# Nanobody edits at the Archease interface

Target, Archease from Caligidae: MEQVHATQESDPDRSTVGYEYLDHTADVQIHSWASTLREAIEQSALGLFNYMTDLQKVESKSILVLKADGHDLESLLYNFLDECLYHFHAEEYFVASEIEIIDFDRRPKETESLSITARLIGETFDLSKHTPGTEIKAITYSAMQIHENDSFSQIFVIVDI

Starting nanobody, numbered sequentially along the chain: QVQLQESGGGLVQAGGSLRLSCAASGSISGVLAVTWYRQAPGKQREWVATMLDSGSTSYASSVEGRFTLSRDNAKNTVYLQMNSLKPEDTAVYYCNLQKRRPSYWGQGTQVTVSS

In silico complex, binder last:
Amino acid sequence: MEQVHATQESDPDRSTVGYEYLDHTADVQIHSWASTLREAIEQSALGLFNYMTDLQKVESKSILVLKADGHDLESLLYNFLDECLYHFHAEEYFVASEIEIIDFDRRPKETESLSITARLIGETFDLSKHTPGTEIKAITYSAMQIHENDSFSQIFVIVDI
Amino acid sequence: QVQLQESGGGLVQAGGSLRLSCAASGSISGVLAVTWYRQAPGKQREWVATMLDSGSTSYASSVEGRFTLSRDNAKNTVYLQMNSLKPEDTAVYYCNLQKRRPSYWGQGTQVTVSS
Repeated sequence: MEQVHATQESDPDRSTVGYEYLDHTADVQIHSWASTLREAIEQSALGLFNYMTDLQKVESKSILVLKADGHDLESLLYNFLDECLYHFHAEEYFVASEIEIIDFDRRPKETESLSITARLIGETFDLSKHTPGTEIKAITYSAMQIHENDSFSQIFVIVDI
Repeated sequence: QVQLQESGGGLVQAGGSLRLSCAASGSISGVLAVTWYRQAPGKQREWVATMLDSGSTSYASSVEGRFTLSRDNAKNTVYLQMNSLKPEDTAVYYCNLQKRRPSYWGQGTQVTVSS
């Protein structure tokens, strides 16, 4: 008998795309999923921002374009989330409520890296408007998992808090 | 360092056109995007249009079909052609040039559309 996951009573309201926070000792693990890996990575980044502030209060006033590179999918994911984290903590203190990967180069030429270019939509974090959540200090490789099949992808990332 | 100079703002009647320019100088390698924002009196600054380094463009729904981005790489300049202008387009327009890890802002140029 196959296990039923998502949307059952024992796991109600799990959508076909999303993120959640799982228990971990002194850190937090972000679990993200979607029908494609591209979308699961988008959810992972949304989960990062939503942990640091309530995204329901974030308006679509500004755009930020990010680019990250990696030598494999894990380093690409790490560097992409690290770019998101950097821009939340520095420069314009950007928080995104919408994220779209507009270029996902998984099969680069021999001398090039894998890359992501993403468009983030949101605004500058402002304590007079936004609710502060928990500060994320760093993305980690600890127990990082990327699972991809034809109709479902999942990501697990532990972040330091 | 990058320096941005906006120009082309002014007073125009509703239905008219203006072309804004954002000229970049300095260390301009590694640009990811050039974006126009606008800020009307008493309102928050809002996104208008973005040109990626690839040349791909995107527009806010309020301006799509009326505004067009273009660029002249020889002059390191991005243009915003604004047609069919409306009084609600009145704002200071700002150019933002984004590299991976800093971005740069121009000083803004005033656009005023009279009814």

All structures and effects on binding described here were computed, and none was measured.

## CDR3 against the target's helix and strand

Step 1, R100P, was predicted to impair binding. The binder's Arg100 had formed a salt bridge with target Asp69, packed on Glu83 and made hydrogen bonds to Lys67 and His87. The variant had no reliable pose, perhaps because proline removes both charge and reach while constraining the loop.

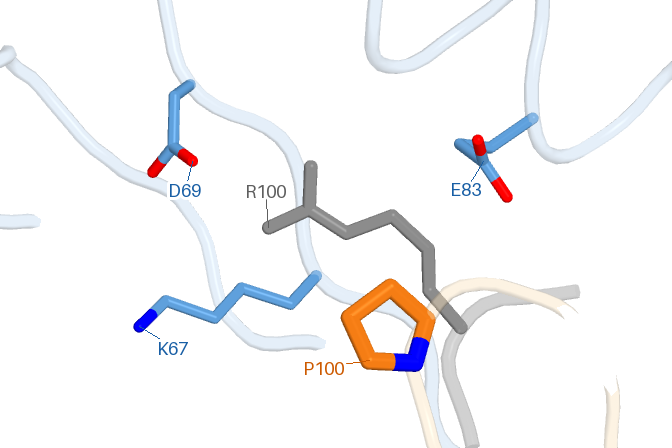
R100P near target Lys67, Asp69 and Glu83, with the old side chain gray, the new one orange and target residues blue. Throughout, dashed lines are the polar contacts of just the one model drawn; a bond that most other predictions lack is treated as absent in the text.

In step 2, Q98M made a much poorer predicted binder. The binder's Gln98 had rested on target Leu64 and Val65 and hydrogen-bonded to the Val65 backbone. Methionine lacks the amide for that bond, which may explain why no dependable pose emerged.

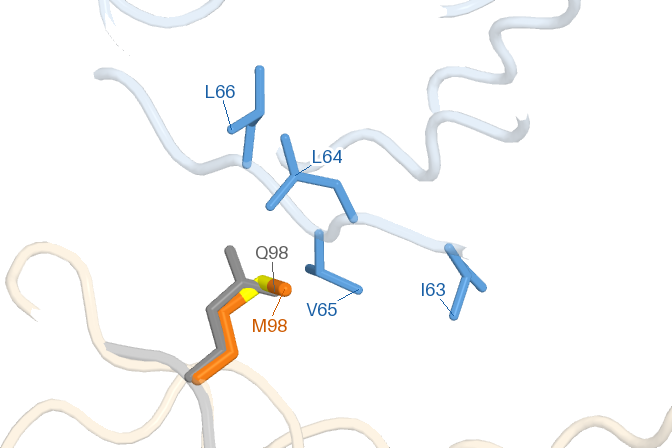
Q98M, laid onto the earlier pose, beside target Ile63, Leu64, Val65 and Leu66.

Step 3 combined V34M/S58D/R101M and was predicted to improve binding. In CDR2, Ser58 had only grazed target Arg119, whereas Asp58 formed a salt bridge with it, though close to the like-charged target Glu100. In CDR3, Met101 gave up arginine's salt bridges to target Asp82 and Glu83 and packed on Tyr86 and His87. CDR1 position 34 made no stable contact before or after. The binder's Trp47 and Thr50 also gained packing. No single edit could be credited, and all three were carried forward.

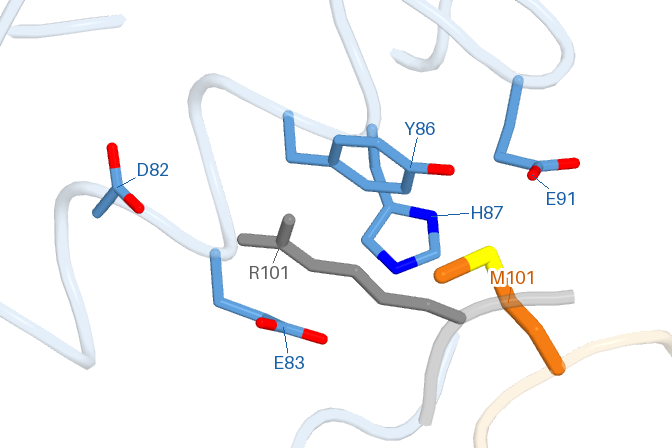
R101M among target Asp82, Glu83, Tyr86, His87 and Glu91.

## CDR1 and CDR2 on the strand surface

T35I, in step 4, gave a poorer predicted binder. The binder's Thr35 had packed on target Ile63, but isoleucine only brushed it, and the binder's Trp47 and Thr50 lost packing. The extra bulk may have disturbed a close fit.

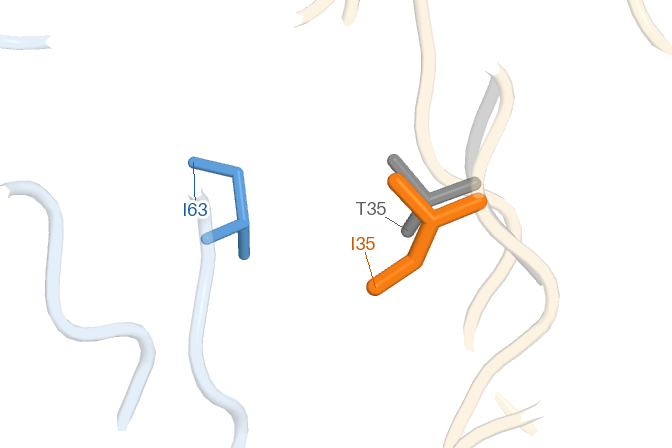
T35I beside target Ile63.

Step 5, L32I, was predicted to impair binding strongly. The binder's Leu32 had lain against target Val65 in the best design so far, and the variant could not be placed with confidence. Since these side chains are isomers, shape probably mattered more than hydrophobicity.

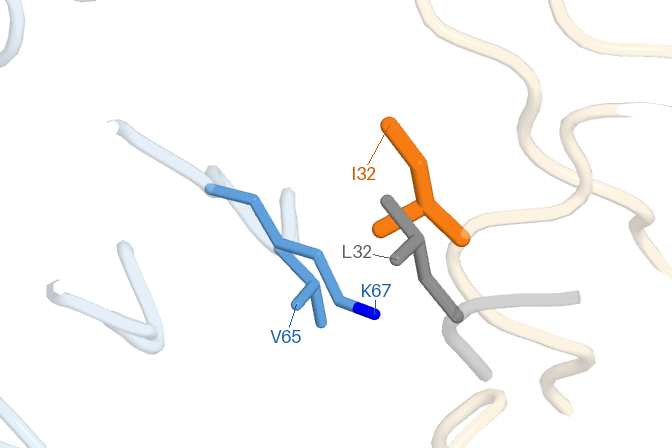
L32I near target Val65 and Lys67.

With A33T, step 6 produced a much poorer predicted binder. The binder's Ala33 had also packed on target Val65, and the variant's pose was uncertain. There may have been too little room for a branched, partly polar side chain.

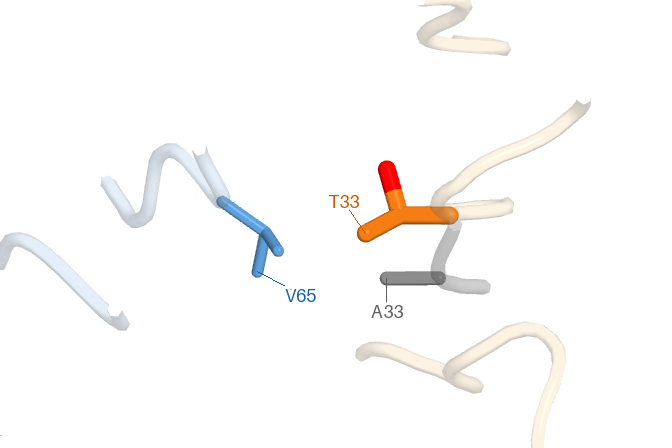
A33T beside target Val65.

Step 7, L52I, was predicted to improve binding greatly. Both side chains at this CDR2 position packed on target Val65 and Ile102, so the local contacts did not explain the gain. Elsewhere, binder Asp53 gained a salt bridge to target Lys67, binder Gln44 reached target Lys61, and binder Gln98 packed on target Leu64, while binder Met101 left target His87. Isoleucine may have seated the whole nanobody better, and it was kept.

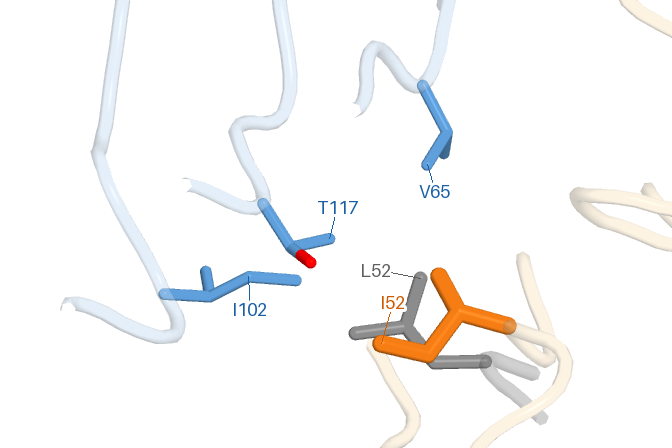
L52I with target Val65, Ile102 and Thr117.

## CDR3 at the helix

In step 8, R100Y was predicted to impair binding severely. In the best design so far, the binder's Arg100 packed on target Glu83 and Tyr86 and formed a salt bridge with Glu83. Tyrosine gave no reliable pose, suggesting that a large neutral ring could not substitute.

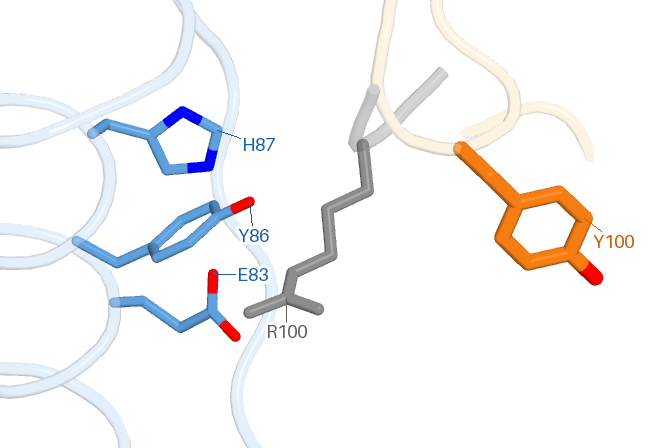
R100Y near target Glu83, Tyr86 and His87.

R100I, step 9, yielded a much poorer predicted binder. Its pose was also unresolved. Isoleucine offers hydrophobic surface, but neither arginine's length nor a charge to pair with target Glu83.

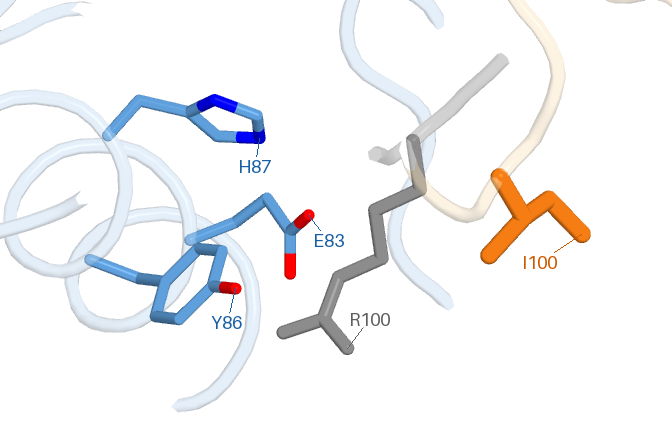
R100I near target Glu83, Tyr86 and His87.

Step 10, I52L/R100S/M101R, made a much poorer predicted binder. The binder's Leu52 kept target Val65 but lost Ile102, and its Ser100 only skimmed target Lys67, Glu83 and His87. Binder Arg101 replaced methionine's contact on target Glu92 with salt bridges to Asp82 and Glu83 and packing on Tyr86. A neighbouring positive charge thus did not rescue this combination, which also undid the favorable edit of step 7.

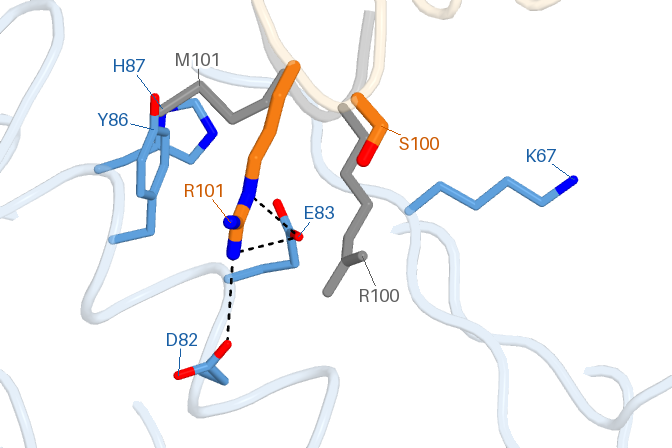
M101R/R100S, with the old binder laid onto the new pose, near target Lys67, Asp82, Glu83, Tyr86 and His87.

## CDR1 beside the framework

In step 11, T35F was predicted to impair binding sharply. The binder's Phe35 kept threonine's contact with target Ile63 and added Val65. However, framework Trp47 lost its backbone hydrogen bond to target Lys61 and its packing on Ser62 and Ile121. As with isoleucine, a larger residue here seemed to displace neighbouring contacts.

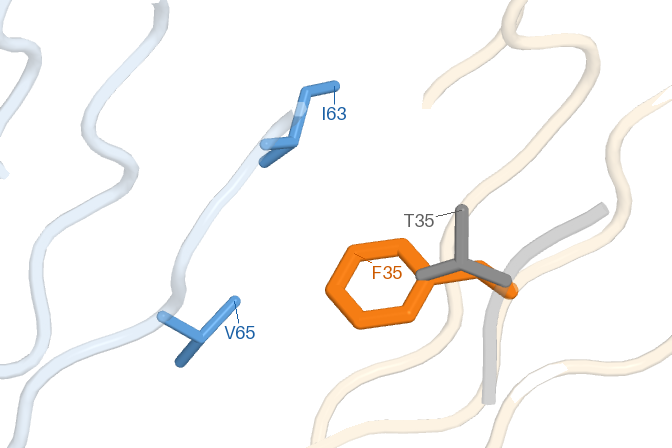
T35F with target Ile63 and Val65.

## The helix contact and CDR2

Step 12 applied R100P to the best design so far and gave a much poorer predicted binder. The binder's Pro100 held no lasting contact where arginine had engaged target Glu83 and Tyr86. Binder Gln44 and Gln98 also lost packing on target Lys61 and Leu64, respectively.

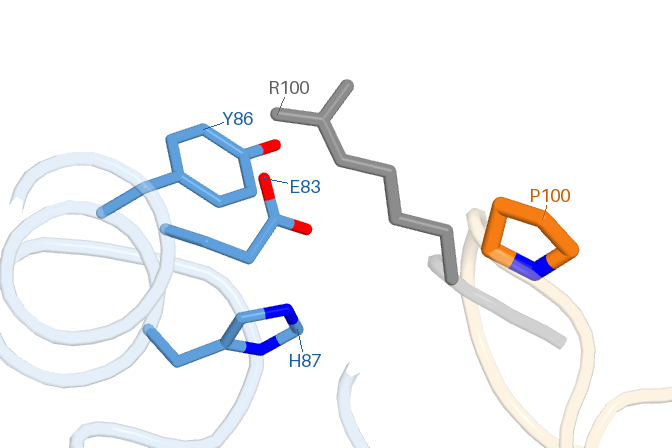
R100P near target Glu83, Tyr86 and His87.

R100T, in step 13, was predicted to impair binding heavily. Threonine likewise failed to engage the target's helix, and the same two strand contacts disappeared. The helix contact may therefore have helped steady the rest of the interface.

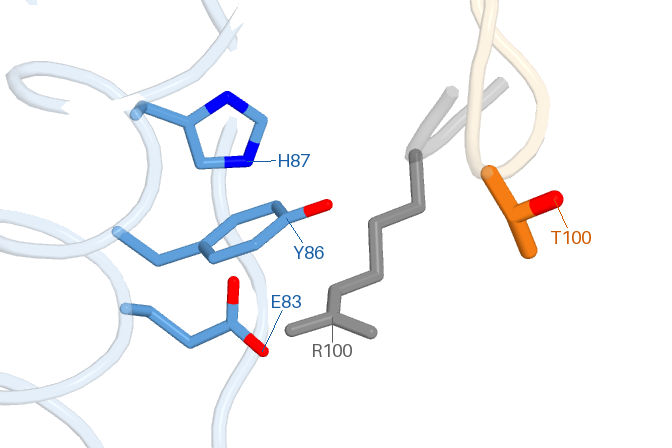
R100T near target Glu83, Tyr86 and His87.

Step 14 joined T50P/D53N/R100T, and the result was a poorer predicted binder. The binder's Pro50 packed on target Ile63 as threonine had, but neutral Asn53 lost the salt bridge to target Lys67, and Thr100 again lacked a stable partner. Binder residues 32, 35 and 52 lost packing, while binder Glu46 gained some. The contacts did not explain why the drop was milder than with R100T alone.

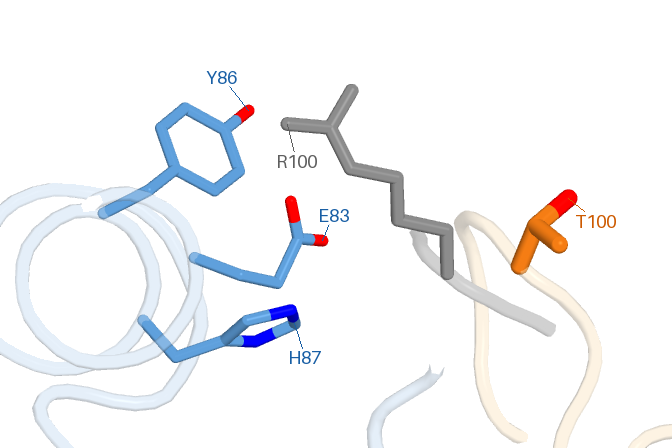
R100T near target Glu83, Tyr86 and His87.

In step 15, D58F was predicted to improve binding. The binder's Phe58 gave up the salt bridge to target Arg119 but still packed on that residue and added Ile102. The ring probably suited isoleucine and arginine's long side chain, and it also removed a negative charge near target Glu100. This edit was carried forward.

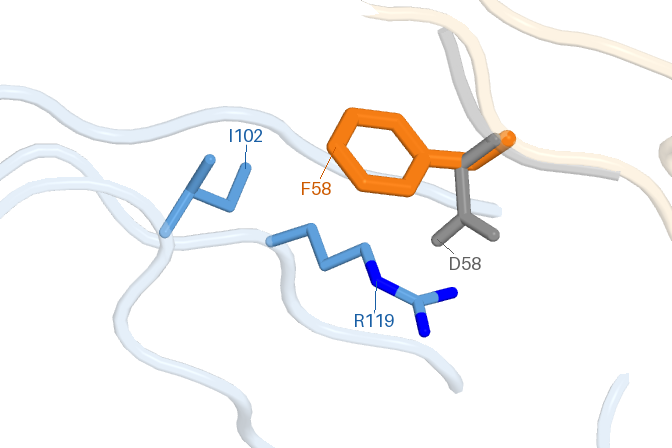
D58F with target Ile102 and Arg119.

Step 16, I52T/F58W/Q98G, produced a much poorer predicted binder. The nanobody adopted a different pose, with these positions leaving target Leu64, Val65, Ile102 and Arg119. Its Thr52 packed on target Phe152, its Trp58 on target His147, Asn149 and Phe152, and its Gly98 backbone hydrogen-bonded to target Trp33. The shift could not be assigned to one edit.

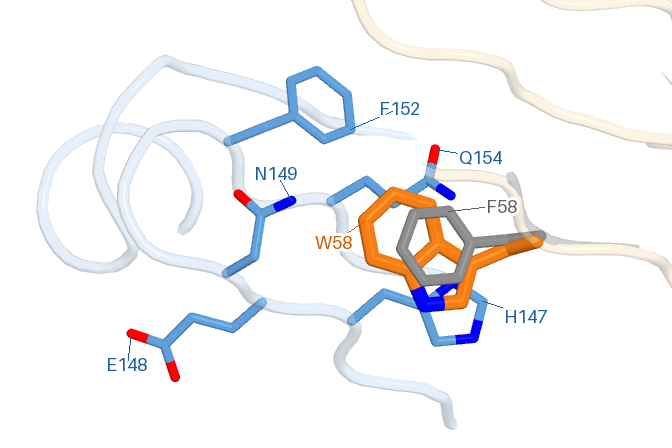
F58W, with the old binder laid onto the new pose, near target His147, Glu148, Asn149, Phe152 and Gln154.

T35F/T50V/R100S, in step 17, was predicted to impair binding greatly. Both binder threonines had packed on target Ile63, and the binder's arginine had held target Glu83 and Tyr86. No trustworthy pose remained. T35F had already been costly alone, so this revealed little about T50V.

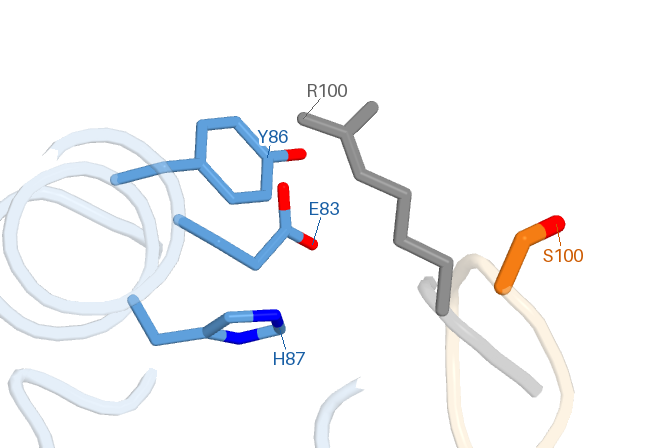
R100S, laid onto the earlier pose, near target Glu83, Tyr86 and His87.

In step 18, F58Q made a much poorer predicted binder. The binder's Gln58 packed on and hydrogen-bonded to target Arg119 but lost Ile102, and binder Gln44 left target Lys61. As with aspartate, a polar bond to Arg119 seemed worth less than aromatic packing across both residues.

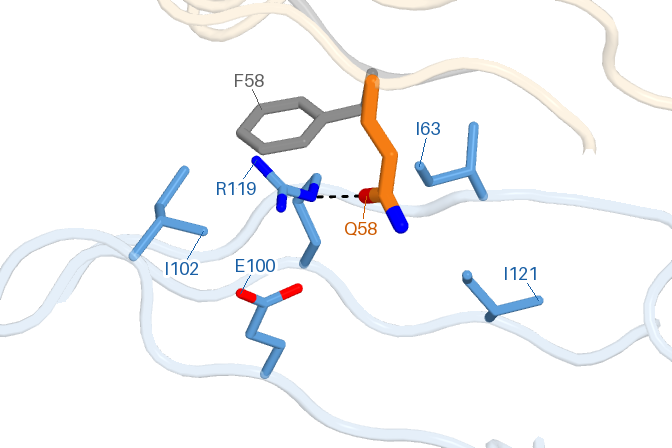
F58Q among target Ile63, Glu100, Ile102, Arg119 and Ile121.

## What this surface favors

The overall best design came from step 15. It carried V34M/L52I/S58F/R101M relative to the start and was a much better predicted binder, with a confidently modelled interface.

Final sequence: QVQLQESGGGLVQAGGSLRLSCAASGSISGVLAMTWYRQAPGKQREWVATMIDSGSTFYASSVEGRFTLSRDNAKNTVYLQMNSLKPEDTAVYYCNLQKRMPSYWGQGTQVTVSS

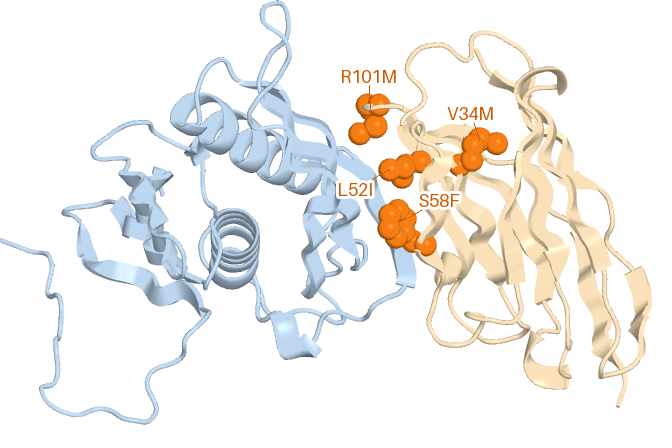
The final complex, with the target pale blue, the binder pale orange and side chains that differ from the start as orange spheres.

The predictions favor a close fit along the target's strand from Lys61 to Lys67. Binder Tyr37, Trp47 and Gln98 hydrogen-bonded to its backbone, while Leu32, Ala33, Thr35 and Thr50 packed on its side chains. Binder Gln44 and Asp53 met the lysines at either end. Keep positions 33 and 35 small, retain leucine at 32, and preserve the amide at 98.

Around target Ile102, the predictions favor shaped hydrophobic residues: isoleucine over leucine at binder position 52, and phenylalanine over aspartate or glutamine at 58, where the ring also covered target Arg119.

At the target's Glu83 and Tyr86, they favor the long, positive Arg100 of the binder. Every variant replacing it was a poorer predicted binder, although all the replacements tried were neutral. The binder's Met34 and Met101 were never tested alone and made no steady contact in the final model, so their value remained uncertain. Above all, the predictions argue against removing Arg100 or adding bulk over target Ile63 and Val65.